User: The target is a DUF1772-domain-containing protein from Mortierellaceae, possibly a single domain of it, and the design is an 80-residue minibinder.

Target: MSLPHYFNSVFNGENFLLFTKSITIASMGIATGAGLSYNAMIMPALAKFAPSSSLAVMCETAFPAMSIQVSAIAVSVLGGSYIYYKTKNRFFLYSSFIMASILPYTAAFLIPINGPLFELNKTGRDDGTIGKKMAQWNRNQYGRVGLNALALFVSLFGALQVKVA

Starting design: SFDNLEDLFRERHSPERYERYKDDIEFTDELVEEAKKIGTDDAKFFVVLTAAGLGFLNARDPEDFVAVADFIAEVVRQLA

Folding the sequences together gives this model.
């Protein structure tokens, strides 16, 4: 069994473009949903528990959640740029830029809160600010979800347009 | 720059990180060789996309992100 045989029998040029569009859009949807789960479910539920316990859970999920987001950025930027290269559909280029912008947004609005929270978790010290910092994190997380969702809908708009033949 | 992706990890990253990514490295090395045989831009792009998607998804700490970025860059260089 070899990749060349599999690739040629399943992926012609049109099917590969369809696959690339599908995984590009799906990655944005997955990231939107994973991010929104923090805003709507995880952080509100954690607010019902002691601050140090809540923080420990948040910190344990941080890298898995960031891995999902970073993977989605990589897939969607690579996929969206490739689709733009092959088809000149500018909406996939726009969604690529929006997804890429999540990196500076995270650096500006989320990492500054993450650092102190990880330190508080590491030391076991509760200086009384954990709940406030987690709430601020959740507010800024809405912005990141907004960027994921915007990229998703821009790419869907581009994908659902009538093709000029 | 490197003969294969295994050499990259041995040169630039820890043994523990190599063990975490060992299966991904082996799979991607095979994909790189097959994409070179196919020779099309689509086959090469598929390998880069797969390496990026799976690599970042498995990350557990900040150093893993650096290792995956290094990995993707080397894949691109080997396919150029």
């Amino acid at each position: 069994m070899s990749l060349p045989h599999y690739f040629n029998s399943v992926f012609n040029g049109e099917n590969f473009l369809l696959f690339t569009k599908s995984i590009t859009i799906a990655s944005m949807g997955i990231a939107t949903g994973a991010g929104l789960s923090y805003n709507a479910m995880i952080m509100p539920a954690l607010a019902k528990f002691a601050p140090s316990s809540s923080l420990a859970v948040m910190c344990e999920t941080a890298f898995p959640a960031m891995s999902i987001q970073v993977s989605a950025i990589a897939v969607s930027v690579l996929g969206g740029s490739y689709i733009y290269y092959k088809t000149k559909n500018r909406f996939f280029l726009y969604s690529s830029f929006i997804m890429a912008s999540i990196l500076p947004y995270t650096a500006a609005f989320l990492i500054p809160i993450n650092g102190p929270l990880f330190e508080l978790n590491k030391t076991g010290r509760d200086d009384g600010t954990i709940g406030k910092k987690m709430a601020q994190w959740n507010r800024n997380q809405y912005g990141r979800v907004g960027l994921n969702a915007l990229a998703l809908f821009v790419s869907l708009f581009g994908a659902l347009q009538v093709k000029v033949a | 720059s490197f003969d294969n992706l295994e050499d990259l990890f041995r040169e630039r990253h820890s043994p523990e990180r190599y063990e975490r990514y060992k299966d991904d490295i082996e799979f991607t090395d095979e994909l790189v060789e097959e994409a070179k045989k196919i020779g099309t831009d689509d086959a090469k792009f598929f390998v880069v996309l797969t390496a990026a998607g799976l690599g970042f998804l498995n990350a557990r700490d900040p150093e893993d992100f650096v290792a995956v970025a290094d990995f993707i860059a080397e894949v691109v260089r080997q396919l150029a």

How does the design sit?

Model: Every structure and binding outcome here is computed, not measured. The binder's third helix lies along a largely hydrophobic, helical face of the target, from F7 and F16 past L78 to S71. Its second helix meets the target's N-terminus, and its fourth covers target F63. Each candidate makes substitutions in the parent, the best design so far.

User: True or false: G53->Q changes binding very little.

Model: False; predicted binding deteriorates sharply. Binder G53, in the third helix, shares a backbone hydrogen bond with target S71. With glutamine, no reliable complex emerges, probably because such a close approach leaves little room for a side chain.

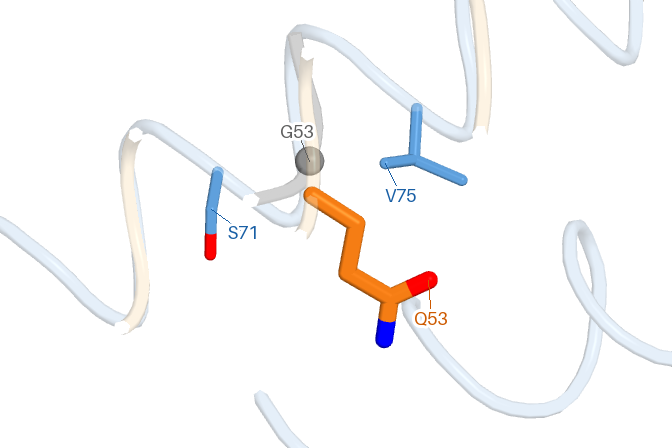
G53->Q near target S71 and V75, with the old side chain gray, the new one orange and target residues blue. Only one of the repeated predictions is pictured each time, with dashes for its possible hydrogen bonds; the text counts only contacts that most of the models share.

User: Characterise the outcome of D42->W.

Model: Severely impaired binding is predicted. In the same helix, D42 rests against target F16, hydrogen-bonds to Y82 and forms a salt bridge with K86. Tryptophan is bulky and cannot supply that charge, which may explain why its placement is uncertain.

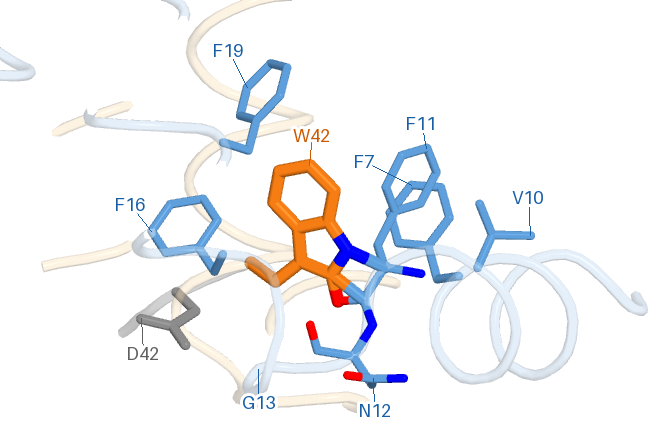
D42->W with target F7, F11, F16 and F19.

User: Would F46->N with V48->Q compromise the binder's hold?

Model: Yes, the predicted hold weakens greatly, with no dependable arrangement. Both sit in the third helix: F46 nestles among target F7, F16 and F19, while V48 grazes L78. Polar amides plausibly suit these greasy surfaces poorly, though neither substitution can be blamed alone.

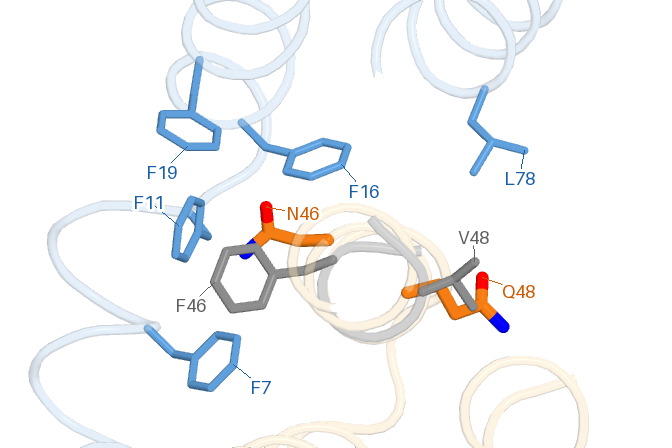
F46->N and V48->Q with target F7, F16, F19 and L78.

User: True or false: I38->N with F65->M makes little difference.

Model: False; predicted binding improves, and this becomes the parent. In the second helix, N38 trades isoleucine's contact with target F7 for a hydrogen bond to N8, while binder A43 picks up F7. In the fourth, M65 keeps target F63 and V70 but loses M66 and S67. The new hydrogen bond may help, but the pair shares the credit.

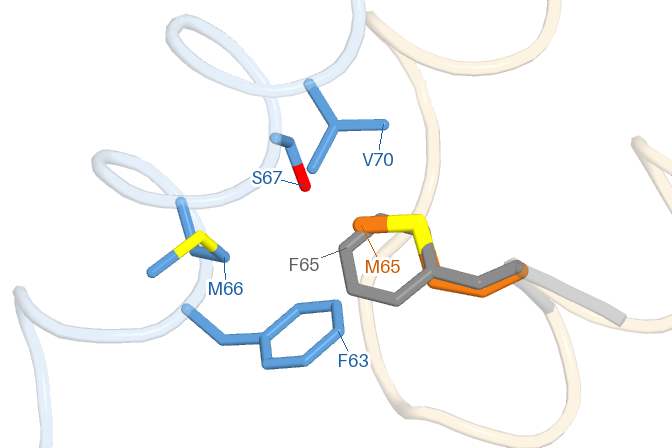
F65->M with target F63, M66, S67 and V70.

User: What is the outcome of L8->M with P62->F?

Model: Impaired binding is predicted. Position 8, in the first helix, has no lasting target contact either way. Position 62, at the start of the fourth, meets target F63 with either side chain. The contacts don't explain the decline, though proline may help shape that helix's opening turn.

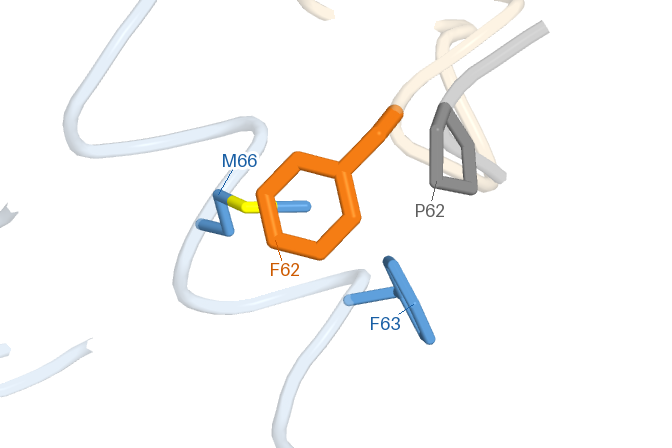
P62->F with target F63 and M66.

User: Would A35->I with D42->W loosen the hold?

Model: Yes, drastically in the prediction, which gives no trustworthy complex. A35, in the second helix, only brushes target F7. Tryptophan again removes the carboxylate that pairs with target K86, and the larger side chain at 35 brings no rescue.

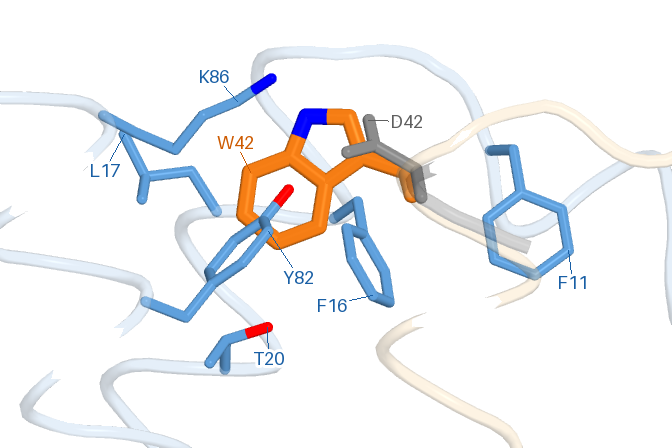
D42->W, laid onto the earlier design's pose, with target F16, Y82 and K86.

User: True or false: L49->V with F56->Y barely alters binding.

Model: False; predicted binding falls steeply, and the placement becomes uncertain. Along the third helix, L49 lies against target V75 and L78, and F56 against V70, S71 and A74. Valine has less reach and tyrosine adds a hydroxyl to a mostly nonpolar site; either could be responsible.

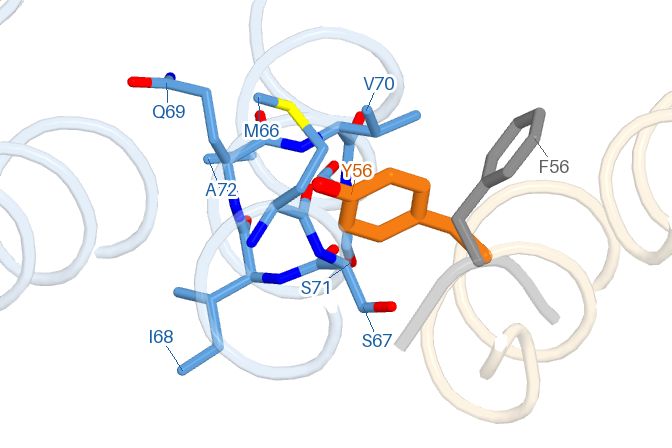
F56->Y, laid onto the earlier design's pose, with target S67, V70 and S71.

User: Characterise the outcome of A59->G with D61->N.

Model: Predicted binding is heavily impaired, with no settled arrangement. Both lie in the loop before the fourth helix, where A59's backbone hydrogen-bonds to target S67 and D61 skims F63. Glycine's flexibility or the lost charge might unsettle this turn.

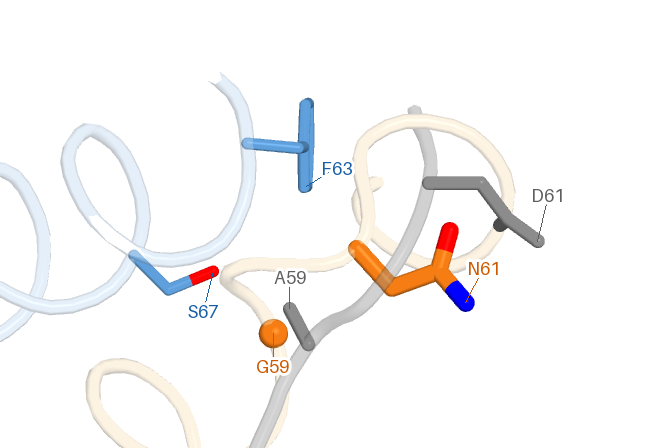
A59->G and D61->N, laid onto the earlier design's pose, with target F63 and S67.

User: Would N58->K compromise the hold?

Model: Unlikely; the hold is predicted to tighten, and K58 is carried forward. Neither side chain, at the end of the third helix, keeps contact with the target. Lysine favors helices more than asparagine does, so the benefit could be indirect.

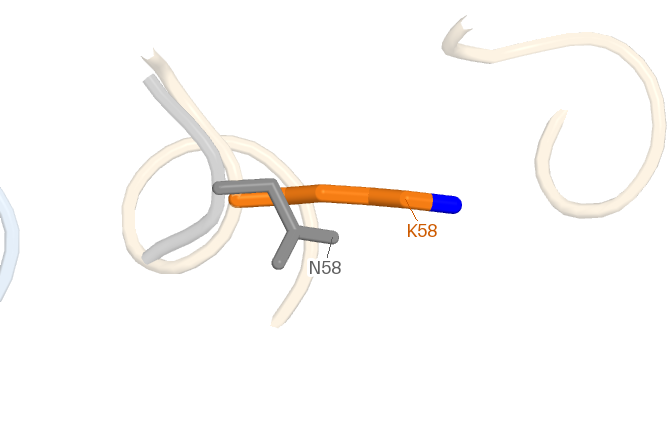
N58->K, with no target residue close enough to draw.

User: True or false: P62->F alone changes little in this parent.

Model: False; predicted binding deteriorates greatly. Proline sits against target F63, whereas phenylalanine now meets M66 instead, and binder D41 loses a backbone hydrogen bond to target Y82. Both candidates carrying F62 decline, suggesting that proline's compact, rigid ring matters here.

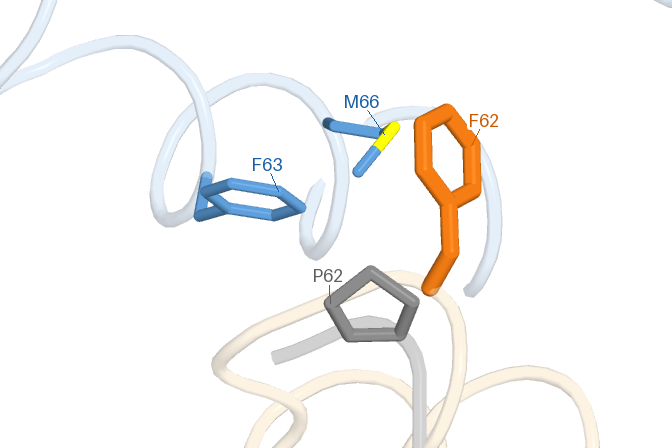
P62->F with target F63 and M66.

User: How does F27->L with F71->M fare?

Model: Improved binding is predicted, making this the parent. These binder positions, in the second and fourth helices, stay clear of the target before and after. Contacts offer no explanation; smaller hydrophobic side chains may let the binder's own helices fit together better.

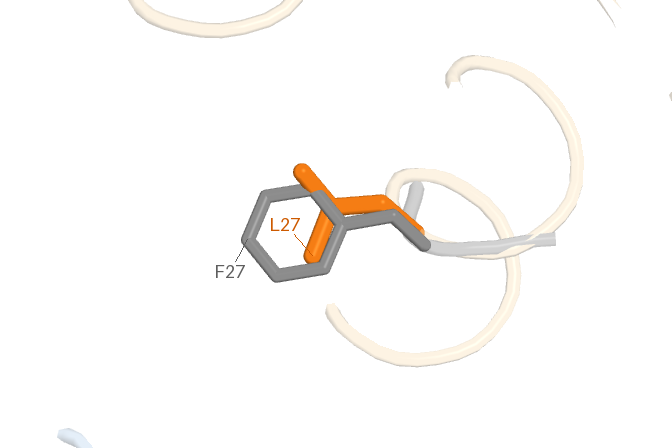
F27->L, with no target residue near enough to show.

User: Would D61->F weaken the hold?

Model: Yes, the predicted hold weakens. The ring in this loop only skims target F63, as aspartate does. Far away, binder E34 loses its hydrogen bonds to the backbone of target Y6 and F7. New contacts form, including binder L31 with target L3, but apparently don't compensate.

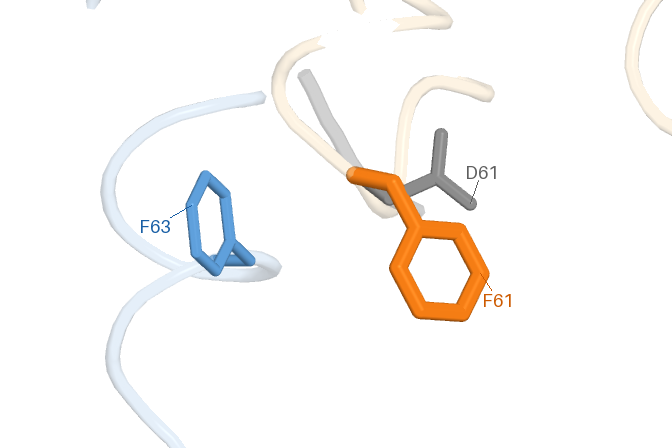
D61->F beside target F63.

User: True or false: D42->L with M65->L leaves binding much the same.

Model: False; predicted binding drops severely, and no credible complex remains. In this parent, D42 touches target F7 and F16 and bonds with Y82 and K86, while M65 covers F63, M66, S67 and V70. Leucine is close to aspartate in size, hinting that polarity matters at 42, although L65 may contribute.

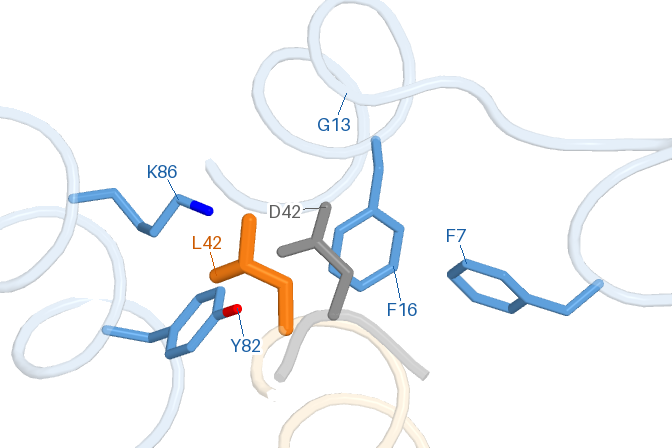
D42->L, laid onto the earlier design's pose, with target F16, Y82 and K86.

User: Characterise the outcome of M65->F.

Model: Predicted binding is essentially unchanged, and the parent keeps methionine. Both side chains cover target F63, M66, S67 and V70, so this patch seems to accept either. That points toward N38 as the source of the earlier paired gain, though the background now differs.

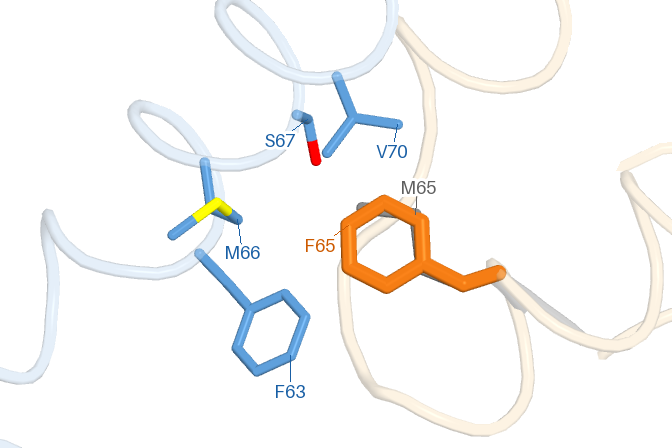
M65->F with target F63, M66, S67 and V70.

User: Would E34->S with F45->W compromise the hold?

Model: Yes, a weaker hold is predicted. In the second helix, short S34 gives up glutamate's bonds to the backbone of target Y6 and F7 and engages L3 instead. In the third, W45 keeps target F16, L78 and Y82 but loses T20. Hydrogen bonds from binder N38 to target N8 and binder D41 to target Y85 also disappear. Either substitution could be disturbing this end of the interface.

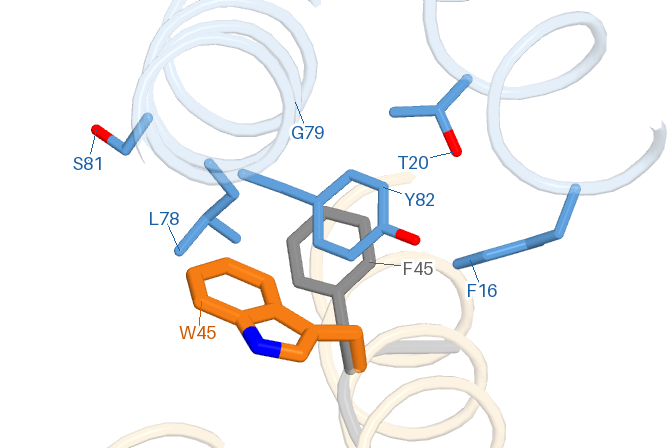
F45->W with target F16, T20, L78 and Y82.

User: True or false: E34->D with F45->H has little effect.

Model: False; predicted binding worsens markedly. D34 keeps the charge but touches only target L3, suggesting that glutamate's length matters. H45 hydrogen-bonds to target T20 and keeps Y82, yet loses F16 and L78, probably a poor trade in a hydrophobic site. The two effects can't be separated.

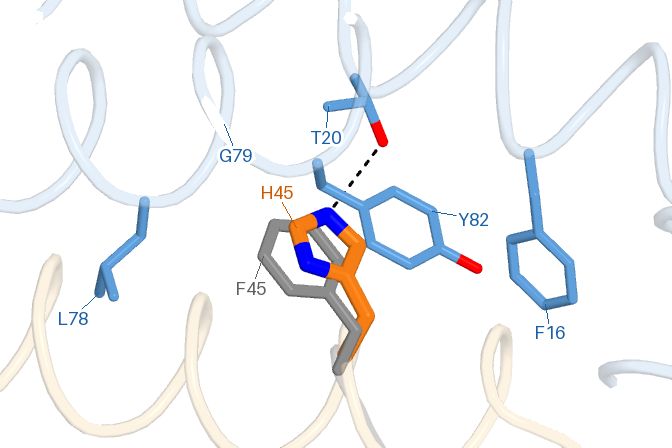
F45->H with target F16, T20, L78 and Y82.

User: What comes of K37->M with A43->V?

Model: Impaired binding is predicted. In the second helix, M37 loses lysine's faint contact with target P4. In the third, V43 keeps target F7 and adds L3, but binder E34 loses its bonds to the target backbone. Valine's bulk may displace the target's N-terminal helix, though M37 could also play a part.

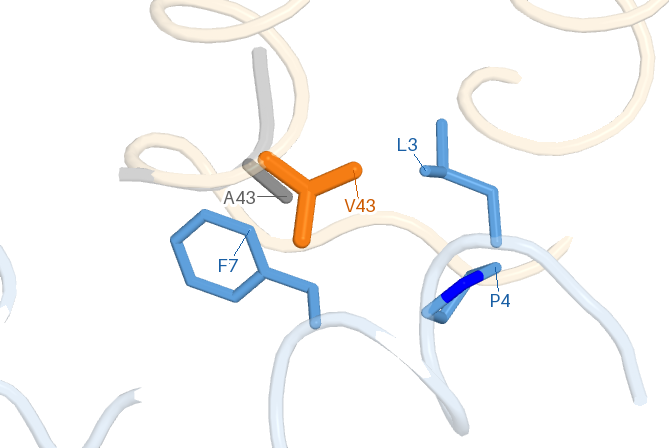
A43->V with target L3, P4 and F7.

User: Which design is best overall?

Model: The one carrying F27->L, I38->N, N58->K, F65->M and F71->M. It has a confidently modelled interface and far better predicted binding than the start.

Final design: SFDNLEDLFRERHSPERYERYKDDIELTDELVEEAKKNGTDDAKFFVVLTAAGLGFLKARDPEDMVAVADMIAEVVRQLA

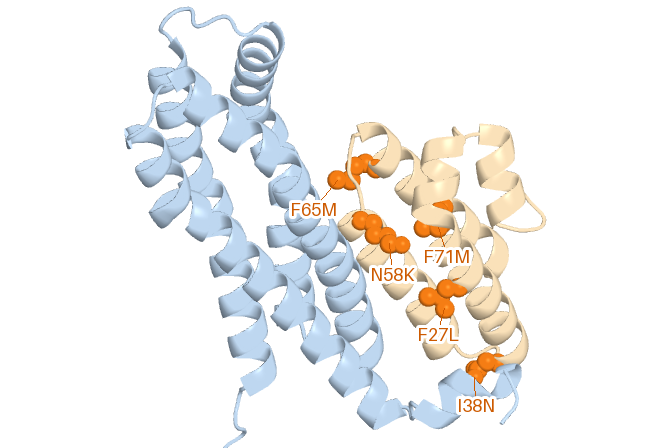
The final complex, with the target pale blue, the binder pale orange and side chains that differ from the start as orange spheres.

User: What does this target want from a binder?

Model: The predictions favor a hydrophobic third helix: F45 and F46 among the target's aromatic residues, L49 on target V75, F56 and L57 around target S71, and tiny G53 where the chains come closest. Much of that evidence comes from paired substitutions.

At one end, they favor polar anchors: D42 for target Y82 and K86, N38 for target N8, and a long E34 reaching the backbone of target Y6 and F7. At the other, they favor the A59 and D61 loop, P62, and methionine or phenylalanine at 65 over target F63. Positions away from the interface can help too.

They disfavor bulk at 53 or 62, hydrophobic replacements for D42, and polar residues in the hydrophobic stripe. Extra contact with target L3 is no sign of progress when E34's hydrogen bonds are lost along with it.